A nanobody against a bacterial BON domain

The target is a bacterial BON domain-containing protein, or possibly just one domain of it. Its site combines a helical surface, including Phe59, Tyr60, Gln63, Leu64, Thr67 and Arg71 in the sequence below, with neighboring loops.

Target: MYTAALAAPVEARNSSVPADEDLENLQIRLEAVLGSYVREIRLLRRQDGLVLQGRARSFYAKQLAQTVLRRLCEAPVIANEIEVH

Starting nanobody: QVQLQESGGGLVQPGGSLRLSCAASGLTSKNYAMSWYRQAPGKERELVATTFTVLSATQYADSVKGRFTISRDNAKNTVSLQMNSLKPEDTAVYYCNLGILSYDEPPEYWGQGTQVTVSS

Backbone model:
Amino acid sequence: MYTAALAAPVEARNSSVPADEDLENLQIRLEAVLGSYVREIRLLRRQDGLVLQGRARSFYAKQLAQTVLRRLCEAPVIANEIEVH
Amino acid sequence: QVQLQESGGGLVQPGGSLRLSCAASGLTSKNYAMSWYRQAPGKERELVATTFTVLSATQYADSVKGRFTISRDNAKNTVSLQMNSLKPEDTAVYYCNLGILSYDEPPEYWGQGTQVTVSS
């Protein structure tokens, strides 16, 4: 009896946004936490991570937004494009 | 009318420790950040450490990671900076800063500063 053994499946290491939680759901969660501090919050997906956008009145609010996103999502934050005015 | 009062500065030998405290009075907002900045003579003011009421998040300057610890007393609106393994380059005036996180409110307040001198 012979078993044709194909190569074992290559395990892909996926550090991007989880498949079951899309950007839209994540953005809703961000708005719920951050909406009093940052306006016009947007998340953009890129192949190697997330880009965070919005408007803030302080550097503190900009930094807080990135911190919150990192706690909610394991995908890398590759840019913080929140504008401080 | 938020007012910030720093304490705990002084003279210490290299390798020693100090603990700074900053108490906020007149604070009505629940959502804020408190930071320590420092300014050495002839240099620009630089951020040392920040703590946020939101998630109790913290951040540190690379130059102080592993040596300094920021903490906040929720009941007293007081932030502390534990400074260990002090070096001469840590010599500066240390300022407490409080930043209101709300988009619609005035953004921040400063303390008067406390001197830290690390001298061989």
């Amino acid at each position: 009896m012979y078993t044709a053994a194909l190569a074992a499946p290559v395990e892909a290491r996926n550090s991007s946004v989880p498949a079951d939680e899309d950007l839209e759901n994540l953005q809703i969660r961000l708005e719920a936490v951050l909406g009093s501090y940052v306006r016009e919050i947007r998340l953009l997906r890129r192949q190697d991570g997330l880009v965070l956008q919005g408007r803030a009145r302080s550097f503190y609010a900009k930094q807080l937004a990135q911190t919150v996103l990192r706690r909610l999502c394991e995908a890398p934050v590759i840019a913080n494009e929140i504008e401080v005015h | 009318q938020v007012q910030l009062q720093e304490s705990g500065g002084g003279l210490v030998q290299p390798g020693g420790s100090l603990r700074l405290s900053c108490a906020a009075s007149g604070l009505t907002s629940k959502n804020y950040a408190m930071s320590w900045y420092r300014q050495a003579p002839g240099k620009e003011r630089e951020l040392v450490a920040t703590t946020f009421t939101v998630l109790s998040a913290t951040q540190y300057a690379d130059s102080v990671k592993g040596r300094f610890t920021i903490s906040r007393d929720n009941a007293k609106n007081t932030v502390s900076l534990q400074m260990n393994s002090l070096k001469p380059e840590d010599t500066a005036v240390y300022y407490c800063n409080l930043g209101i996180l709300s988009y619609d409110e005035p953004p921040e307040y400063w303390g008067q500063g406390t001197q830290v001198t690390v001298s061989s």

Those loops carry the target's Ser36, Tyr37, Arg39 and Arg55 through Ser58. Numbering is sequential along each chain, with no antibody scheme. All structures and binding effects here are computed, and none is measured.

Each design changes the incumbent, the best binder so far, and is dropped unless it beats it. Substituted residues always belong to the binder, and the residues they touch to the target.

The binder's Tyr103 lies against the target's Tyr37, Arg39, Ala56 and Arg57 and pairs backbones with Ser36, while Gly99 and Glu108, also in CDR3, graze Tyr60. What's the likely effect of Gly99→Ala, Tyr103→Met and Glu108→Val? Likely a large loss in binding. No reliable complex emerges. Losing the broad aromatic ring is a plausible cause, though any of the substitutions could contribute.

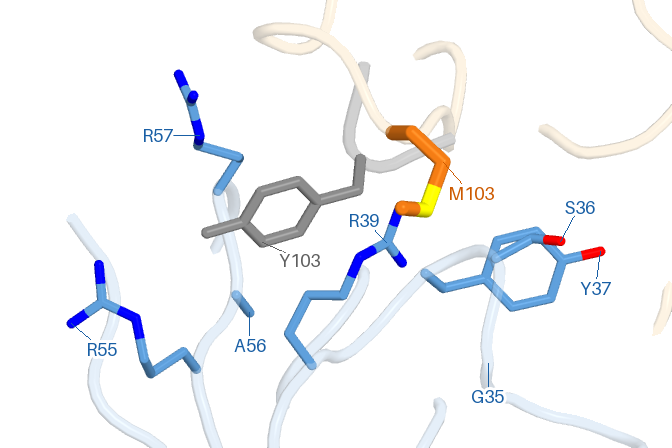
Tyr103→Met overlaid on the earlier pose near target Ser36, Tyr37, Arg39 and Arg57, with the old side chain gray, the new one orange and the target blue. Dashes in these pictures mark polar contacts in a single prediction; some don't hold up in repeat predictions, and the text doesn't count them.

In CDR2, Thr50 rests on Tyr60, and Phe52 on Tyr60, Gln63 and Leu64. Is Thr50→Val with Phe52→Met and Gly99→Tyr an upgrade? No, a steep predicted downgrade, with no trustworthy pose. All three alter the surroundings of Tyr60, where a ring in place of glycine may not fit.

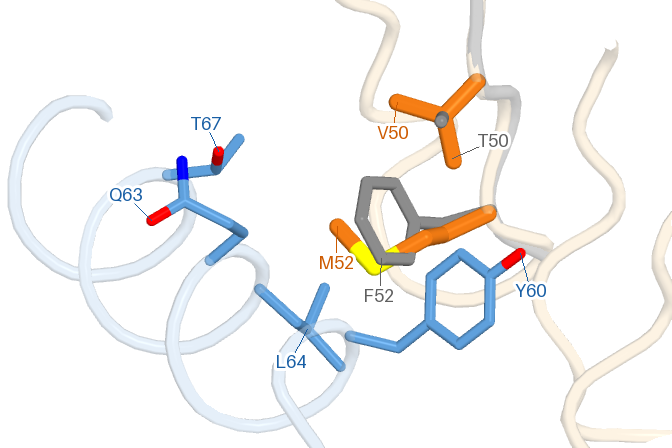
Phe52→Met and Thr50→Val overlaid on the earlier pose, with target Tyr60, Gln63 and Leu64.

CDR1's Ser35 hydrogen-bonds to Tyr60, CDR2's Ala57 just reaches Thr67 and Arg71, and CDR3's Ile100 has no lasting contact. Are Ser35→Ala, Ala57→Leu and Ile100→Asn an improvement or a regression? A predicted improvement, and the new incumbent. Ala35 still touches Tyr60 without the hydrogen bond, Leu57 settles against Thr67 and Arg71, and Asn100 makes a backbone hydrogen bond to Ser58. Binder hydrogen bonds to the target's Tyr37 and Arg71 disappear. Fuller packing along the helix may compensate, but the credit can't be divided.

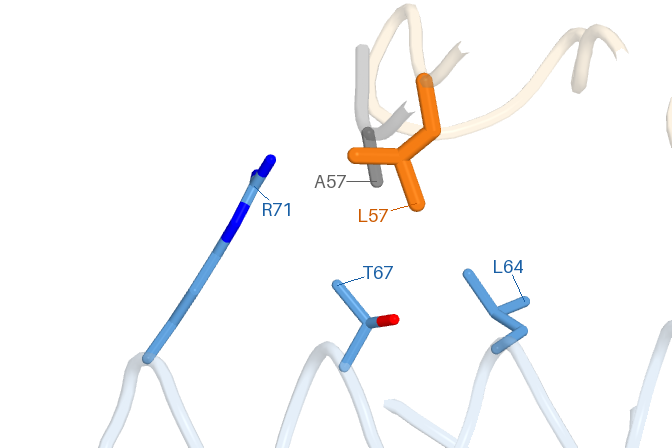
Ala57→Leu beside target Leu64, Thr67 and Arg71.

If the binder carried Thr50→Ile, Phe52→Tyr and Leu57→Ile, all where CDR2 meets the helix, would binding get stronger? No, it is predicted to weaken. Each new residue keeps its predecessor's partners, so the contacts don't explain the drop.

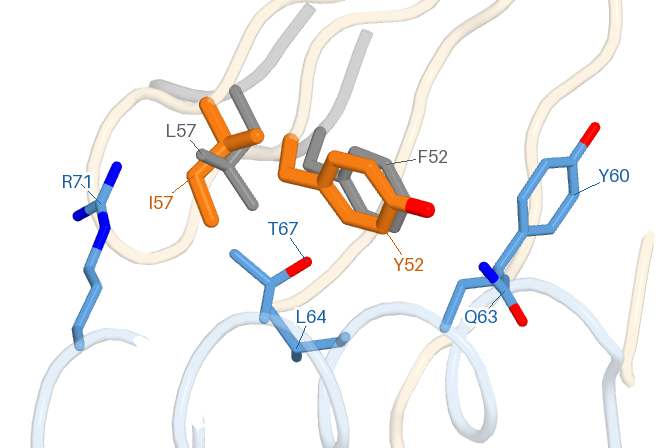
Phe52→Tyr and Leu57→Ile with target Tyr60, Leu64, Thr67 and Arg71.

Ala35 touches Tyr60, Asn97 hydrogen-bonds to it, and Leu101 nestles among the target's Tyr37, Tyr60 and Leu64. Would Ala35→Val, Asn97→Ser and Leu101→Met make a stronger or weaker binder? Much weaker, by prediction, with no dependable pose. Serine may be too short for the hydrogen bond, and valine may crowd the ring.

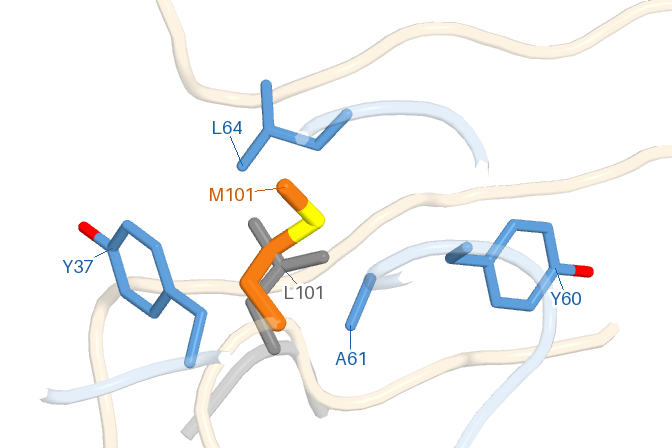
Leu101→Met overlaid on the earlier pose, among target Tyr37, Tyr60 and Leu64.

Leu57 lies against Thr67 and Arg71. What's the likely effect of Leu57→Tyr alone? Likely a loss in binding. The tyrosine keeps Thr67 but loses Arg71, although the binder's Leu55 gains contact with Leu64 and its Ser56 a backbone hydrogen bond to Arg71. Leucine's shape seems to span this spot better than a rigid ring.

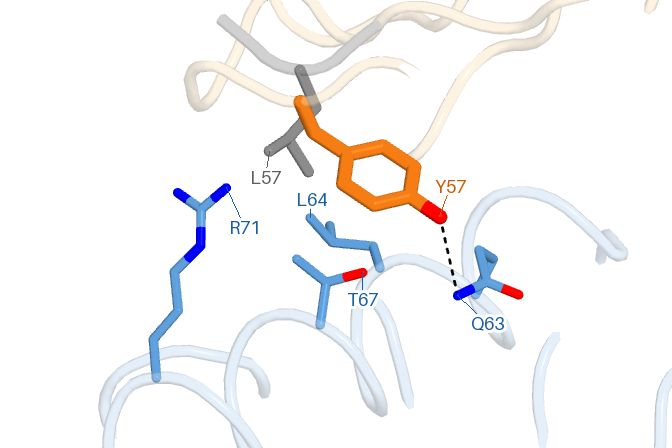
Leu57→Tyr near target Thr67 and Arg71.

Ala35 and Gly99 sit by Tyr60, and CDR2's Leu55 skims Leu64, Val68 and Arg71. Is Ala35→Tyr with Leu55→Pro and Gly99→Lys an upgrade? No, a severe predicted downgrade that leaves the pose unresolved. Large side chains may crowd Tyr60, and proline could distort CDR2.

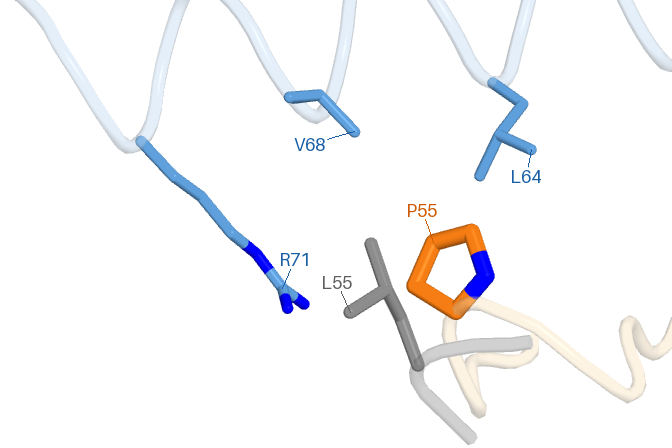
Leu55→Pro overlaid on the earlier pose, near target Leu64, Val68 and Arg71.

Ala35 and Leu101 both press on Tyr60, which Glu108 only brushes. Are Ala35→Ser, Leu101→Phe and Glu108→Asp an improvement or a regression? A major predicted regression, without a convincing complex. Each change is chemically modest, and one restores a starting residue, but together they may upset the fit around Tyr60.

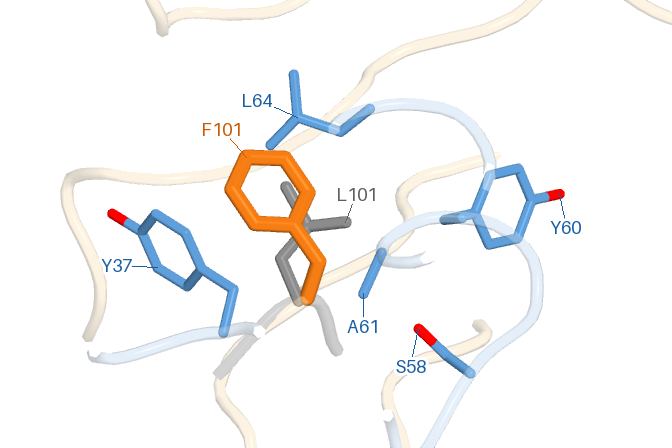
Leu101→Phe with target Tyr37, Tyr60, Ala61 and Leu64.

Leu57 covers Thr67 and Arg71, Gly99 grazes Tyr60, and CDR3's Ser102 lightly touches the target's Ser36 and Tyr37. With Leu57→Glu, Gly99→Ile and Ser102→Arg, would binding get stronger? No, it is expected to weaken sharply. Glutamate could in principle pair with Arg71, but there is no credible pose to show it. Filling the space at Gly99 is again a suspect.

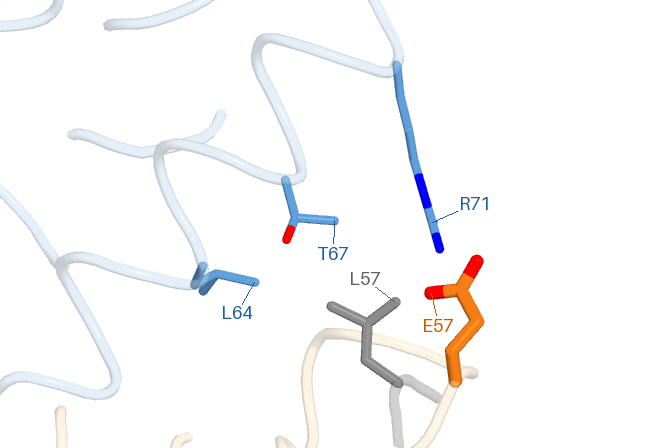
Leu57→Glu overlaid on the earlier pose, beside target Thr67 and Arg71.

CDR1's Asn31 leans on the target's Tyr37. Would Asn31→Trp make a stronger or weaker binder? Far weaker, according to the prediction. Tryptophan touches the same ring and gains no new partner. The contacts leave the loss unexplained, though its bulk may be awkward here.

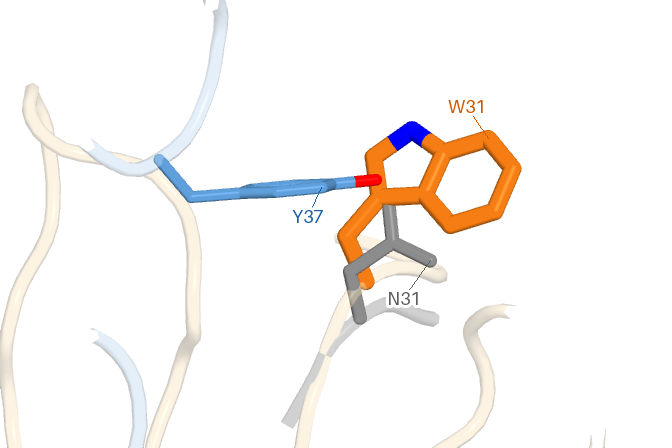
Asn31→Trp against target Tyr37.

Leu101 sits among the target's Tyr37, Tyr60 and Leu64, Ser102 skims Ser36 and Tyr37, and Pro107 grazes Arg57 and Ser58. What's the likely effect of Leu101→Phe, Ser102→Arg and Pro107→Gln? Likely a loss. Phe101 also reaches Ala61, Arg102 lies on the target's Tyr37, and Gln107 has no stable partner. Hydrogen bonds vanish between the binder's own framework Tyr37 and Tyr60, and between the binder's Asn100 and Ser58, perhaps outweighing the added packing.

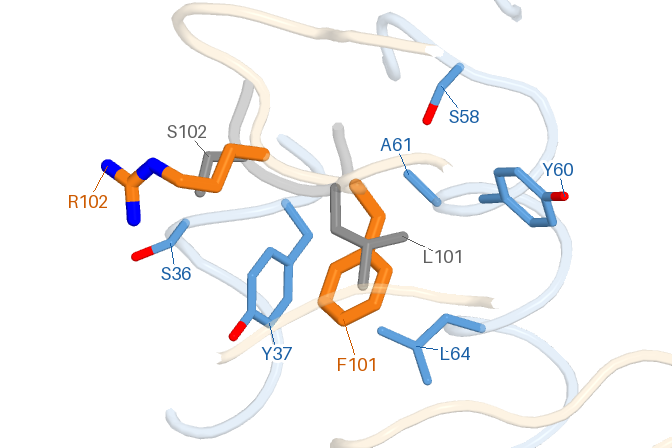
Leu101→Phe and Ser102→Arg with target Ser36, Tyr37, Tyr60 and Leu64.

CDR2's Val54 rests on Leu64, while Ser102 and Glu108 make only glancing contacts. Is Val54→Asn with Ser102→Tyr and Glu108→Asn an upgrade? No, a large predicted downgrade, with no settled pose. A polar amide against hydrophobic Leu64 is one possible cause.

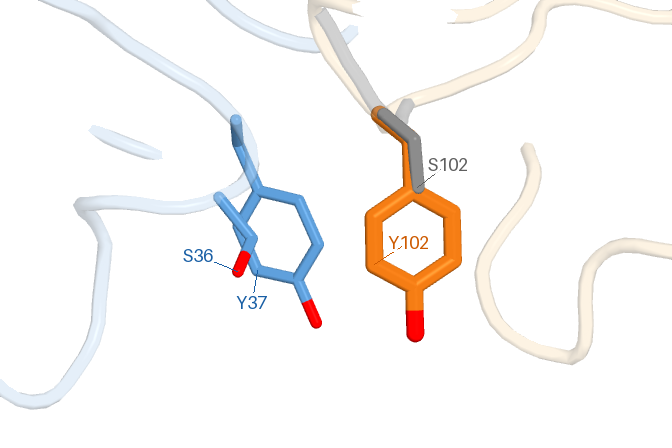
Ser102→Tyr near target Ser36 and Tyr37.

Ser102 sits at the edge of the target's Ser36 and Tyr37. Is Ser102→Asp an improvement or a regression? A predicted improvement, and it becomes the incumbent. Aspartate touches those residues just as lightly. Elsewhere, the binder's Leu55 gains Leu64, its Leu101 gains Ala61, and its Ser56 makes a backbone hydrogen bond to Arg71. Two of those gains also came with Leu57→Tyr, so they hardly explain this. Negative charge may simply suit the target's arginine-rich loops.

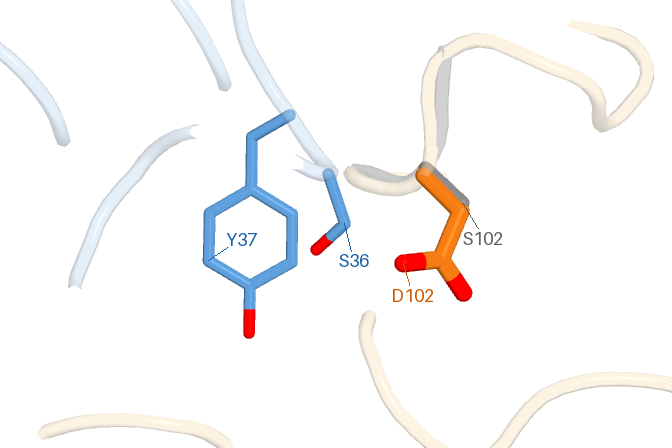
Ser102→Asp near target Ser36 and Tyr37.

Asn31 touches the target's Tyr37, CDR3's Asp104 forms a salt bridge with Arg39, and Glu108 brushes Tyr60. With Asn31→Leu, Asp104→Ala and Glu108→Tyr, would binding get stronger? No, it is predicted to fall steeply. Leu31 keeps its contact, and Tyr108 meets Tyr60 and hydrogen-bonds to Phe59's backbone. But the salt bridge is gone, and the binder's Tyr103 lets go of the target's Arg55. Removing two acids from a binder facing these arginines is probably costly.

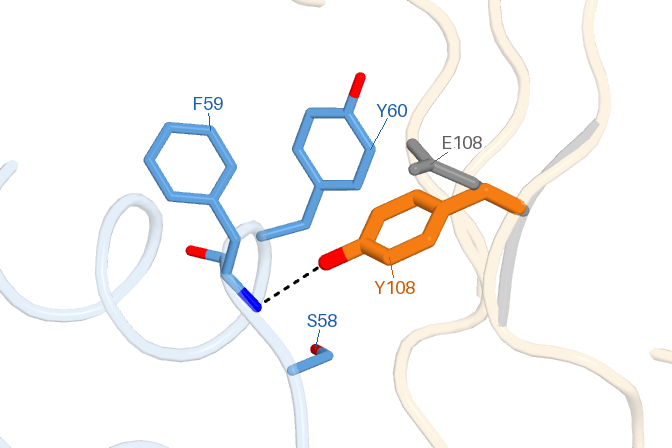
Glu108→Tyr near target Phe59 and Tyr60, with the old binder overlaid on the new pose.

CDR2's Ser56 has its backbone hydrogen bond to Arg71, while in CDR3 Pro106 skims the target's Arg57 and Pro107 rests on it. Would Ser56→Gly, Pro106→Ser and Pro107→Tyr make a stronger or weaker binder? Stronger, by prediction, and this is the new incumbent. Gly56 and Tyr107 make no lasting contact, and Ser106 remains peripheral. Instead, the binder's framework Leu47 meets Phe59, and its Thr50 touches and hydrogen-bonds to Gln63, while the recent contacts of its Leu55 and Leu101 fade. More flexible loops may let the binder settle differently.

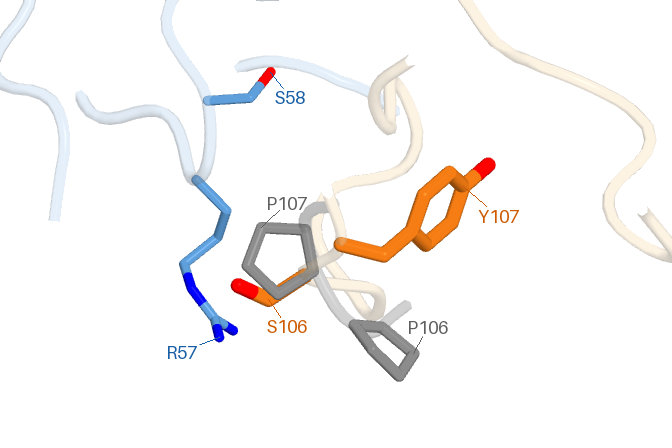
Pro107→Tyr and Pro106→Ser near target Arg57 and Ser58.

CDR1's Ala33 sits against Tyr60. What's the likely effect of Ala33→Trp? Likely a large loss. Tryptophan touches Ser58 as well as Tyr60, but the binder's Leu47 loses Phe59 and its Thr50 loses Gln63. The big ring probably props the binder away from that part of the helix.

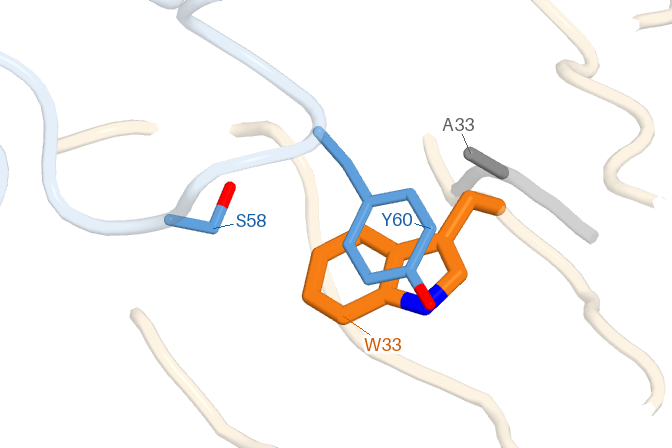
Ala33→Trp with target Ser58 and Tyr60.

The binder's Tyr103 now spreads over the target's Tyr37, Arg39, Arg55, Ala56 and Arg57, with hydrogen bonds to Ser36, Arg55 and Arg57. Is Tyr103→Glu an upgrade? No, a drastic predicted downgrade. Glutamate keeps only a faint touch on Arg57, and the binder's Asn100 and Leu101 lose Ser58 and Leu64, respectively. Even among arginines, charge apparently can't replace a ring that holds the loop in place.

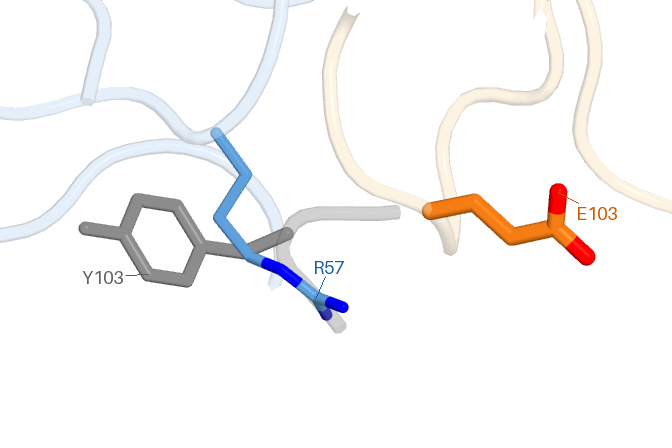
Tyr103→Glu near target Arg57, with the old binder overlaid on the new pose.

Ala33 touches Tyr60, Leu55 grazes Val33 and Val68, and Leu101 fills its hydrophobic niche. Are Ala33→Asp, Leu55→Met and Leu101→Asn an improvement or a regression? A large predicted regression, with the pose left uncertain. Burying two polar groups beside Tyr60 probably sheds their water without adequate compensation.

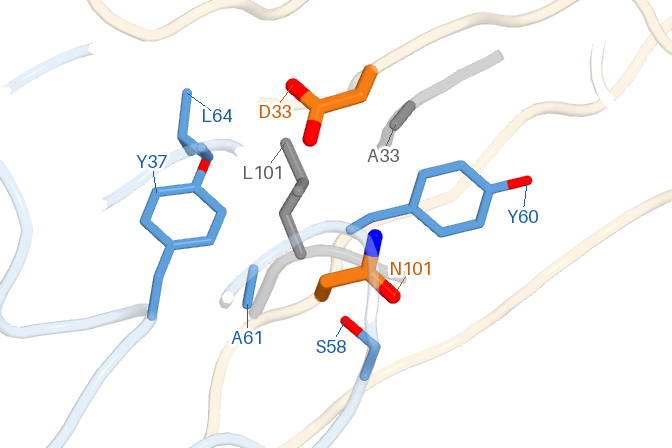
Leu101→Asn and Ala33→Asp with target Tyr37, Tyr60 and Leu64.

Leu101 still touches the target's Tyr37, Tyr60 and Leu64. If the binder carried Leu101→Phe alone, would binding get stronger? No, it is predicted to weaken. Phenylalanine adds Ala61, and the binder's Ser106 gains a hydrogen bond to Arg57's backbone, but the binder's Tyr37 again loses its hydrogen bond to Tyr60. The larger ring seems to nudge Tyr60 out of alignment.

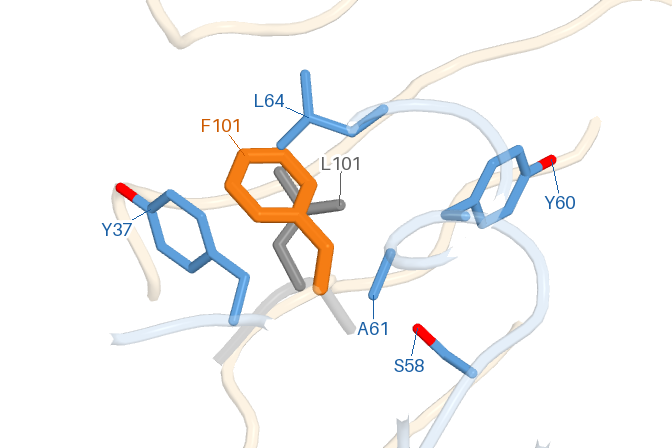
Leu101→Phe among target Tyr37, Tyr60, Ala61 and Leu64.

The best design overall carries Ser35→Ala, Ser56→Gly, Ala57→Leu, Ile100→Asn, Ser102→Asp, Pro106→Ser and Pro107→Tyr. It is predicted to bind far better than the start, with a confidently modelled interface.

Final nanobody: QVQLQESGGGLVQPGGSLRLSCAASGLTSKNYAMAWYRQAPGKERELVATTFTVLGLTQYADSVKGRFTISRDNAKNTVSLQMNSLKPEDTAVYYCNLGNLDYDESYEYWGQGTQVTVSS

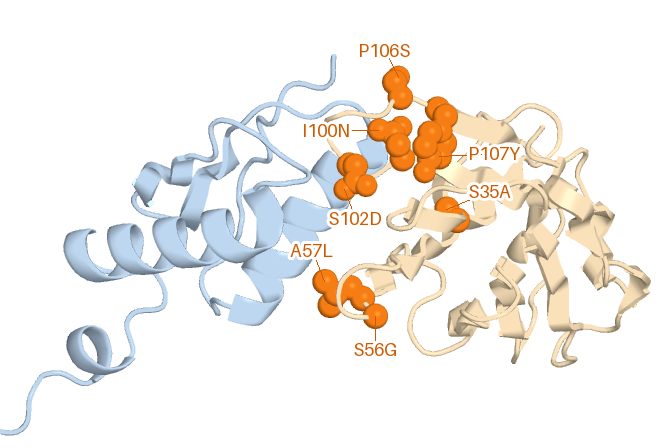
The final complex, target pale blue and binder pale orange, with side chains that differ from the start as orange spheres.

The predictions favor a close fit around the target's Tyr60. The binder supplies small residues at Ala33 and Ala35, hydrogen bonds from Tyr37 and Asn97, and a leucine at 101, which does better than phenylalanine. Gly99 is best left alone, though it was only ever replaced alongside other substitutions.

Along the target's helix, they favor the binder's Thr50 hydrogen-bonding to Gln63, its hydrophobic Phe52 and Val54 against Leu64, and its Leu57 across Thr67 and Arg71. At the target's loops, they favor the binder's aromatic Tyr103, flanked by acidic Asp102 and by Asp104, which pairs with Arg39.

The main things to avoid are tryptophan at binder positions 31 and 33, larger rings in place of its leucines at 57 and 101, and trading the ring of Tyr103 for charge. Extra contact brings no predicted benefit here when it displaces the interactions already in place.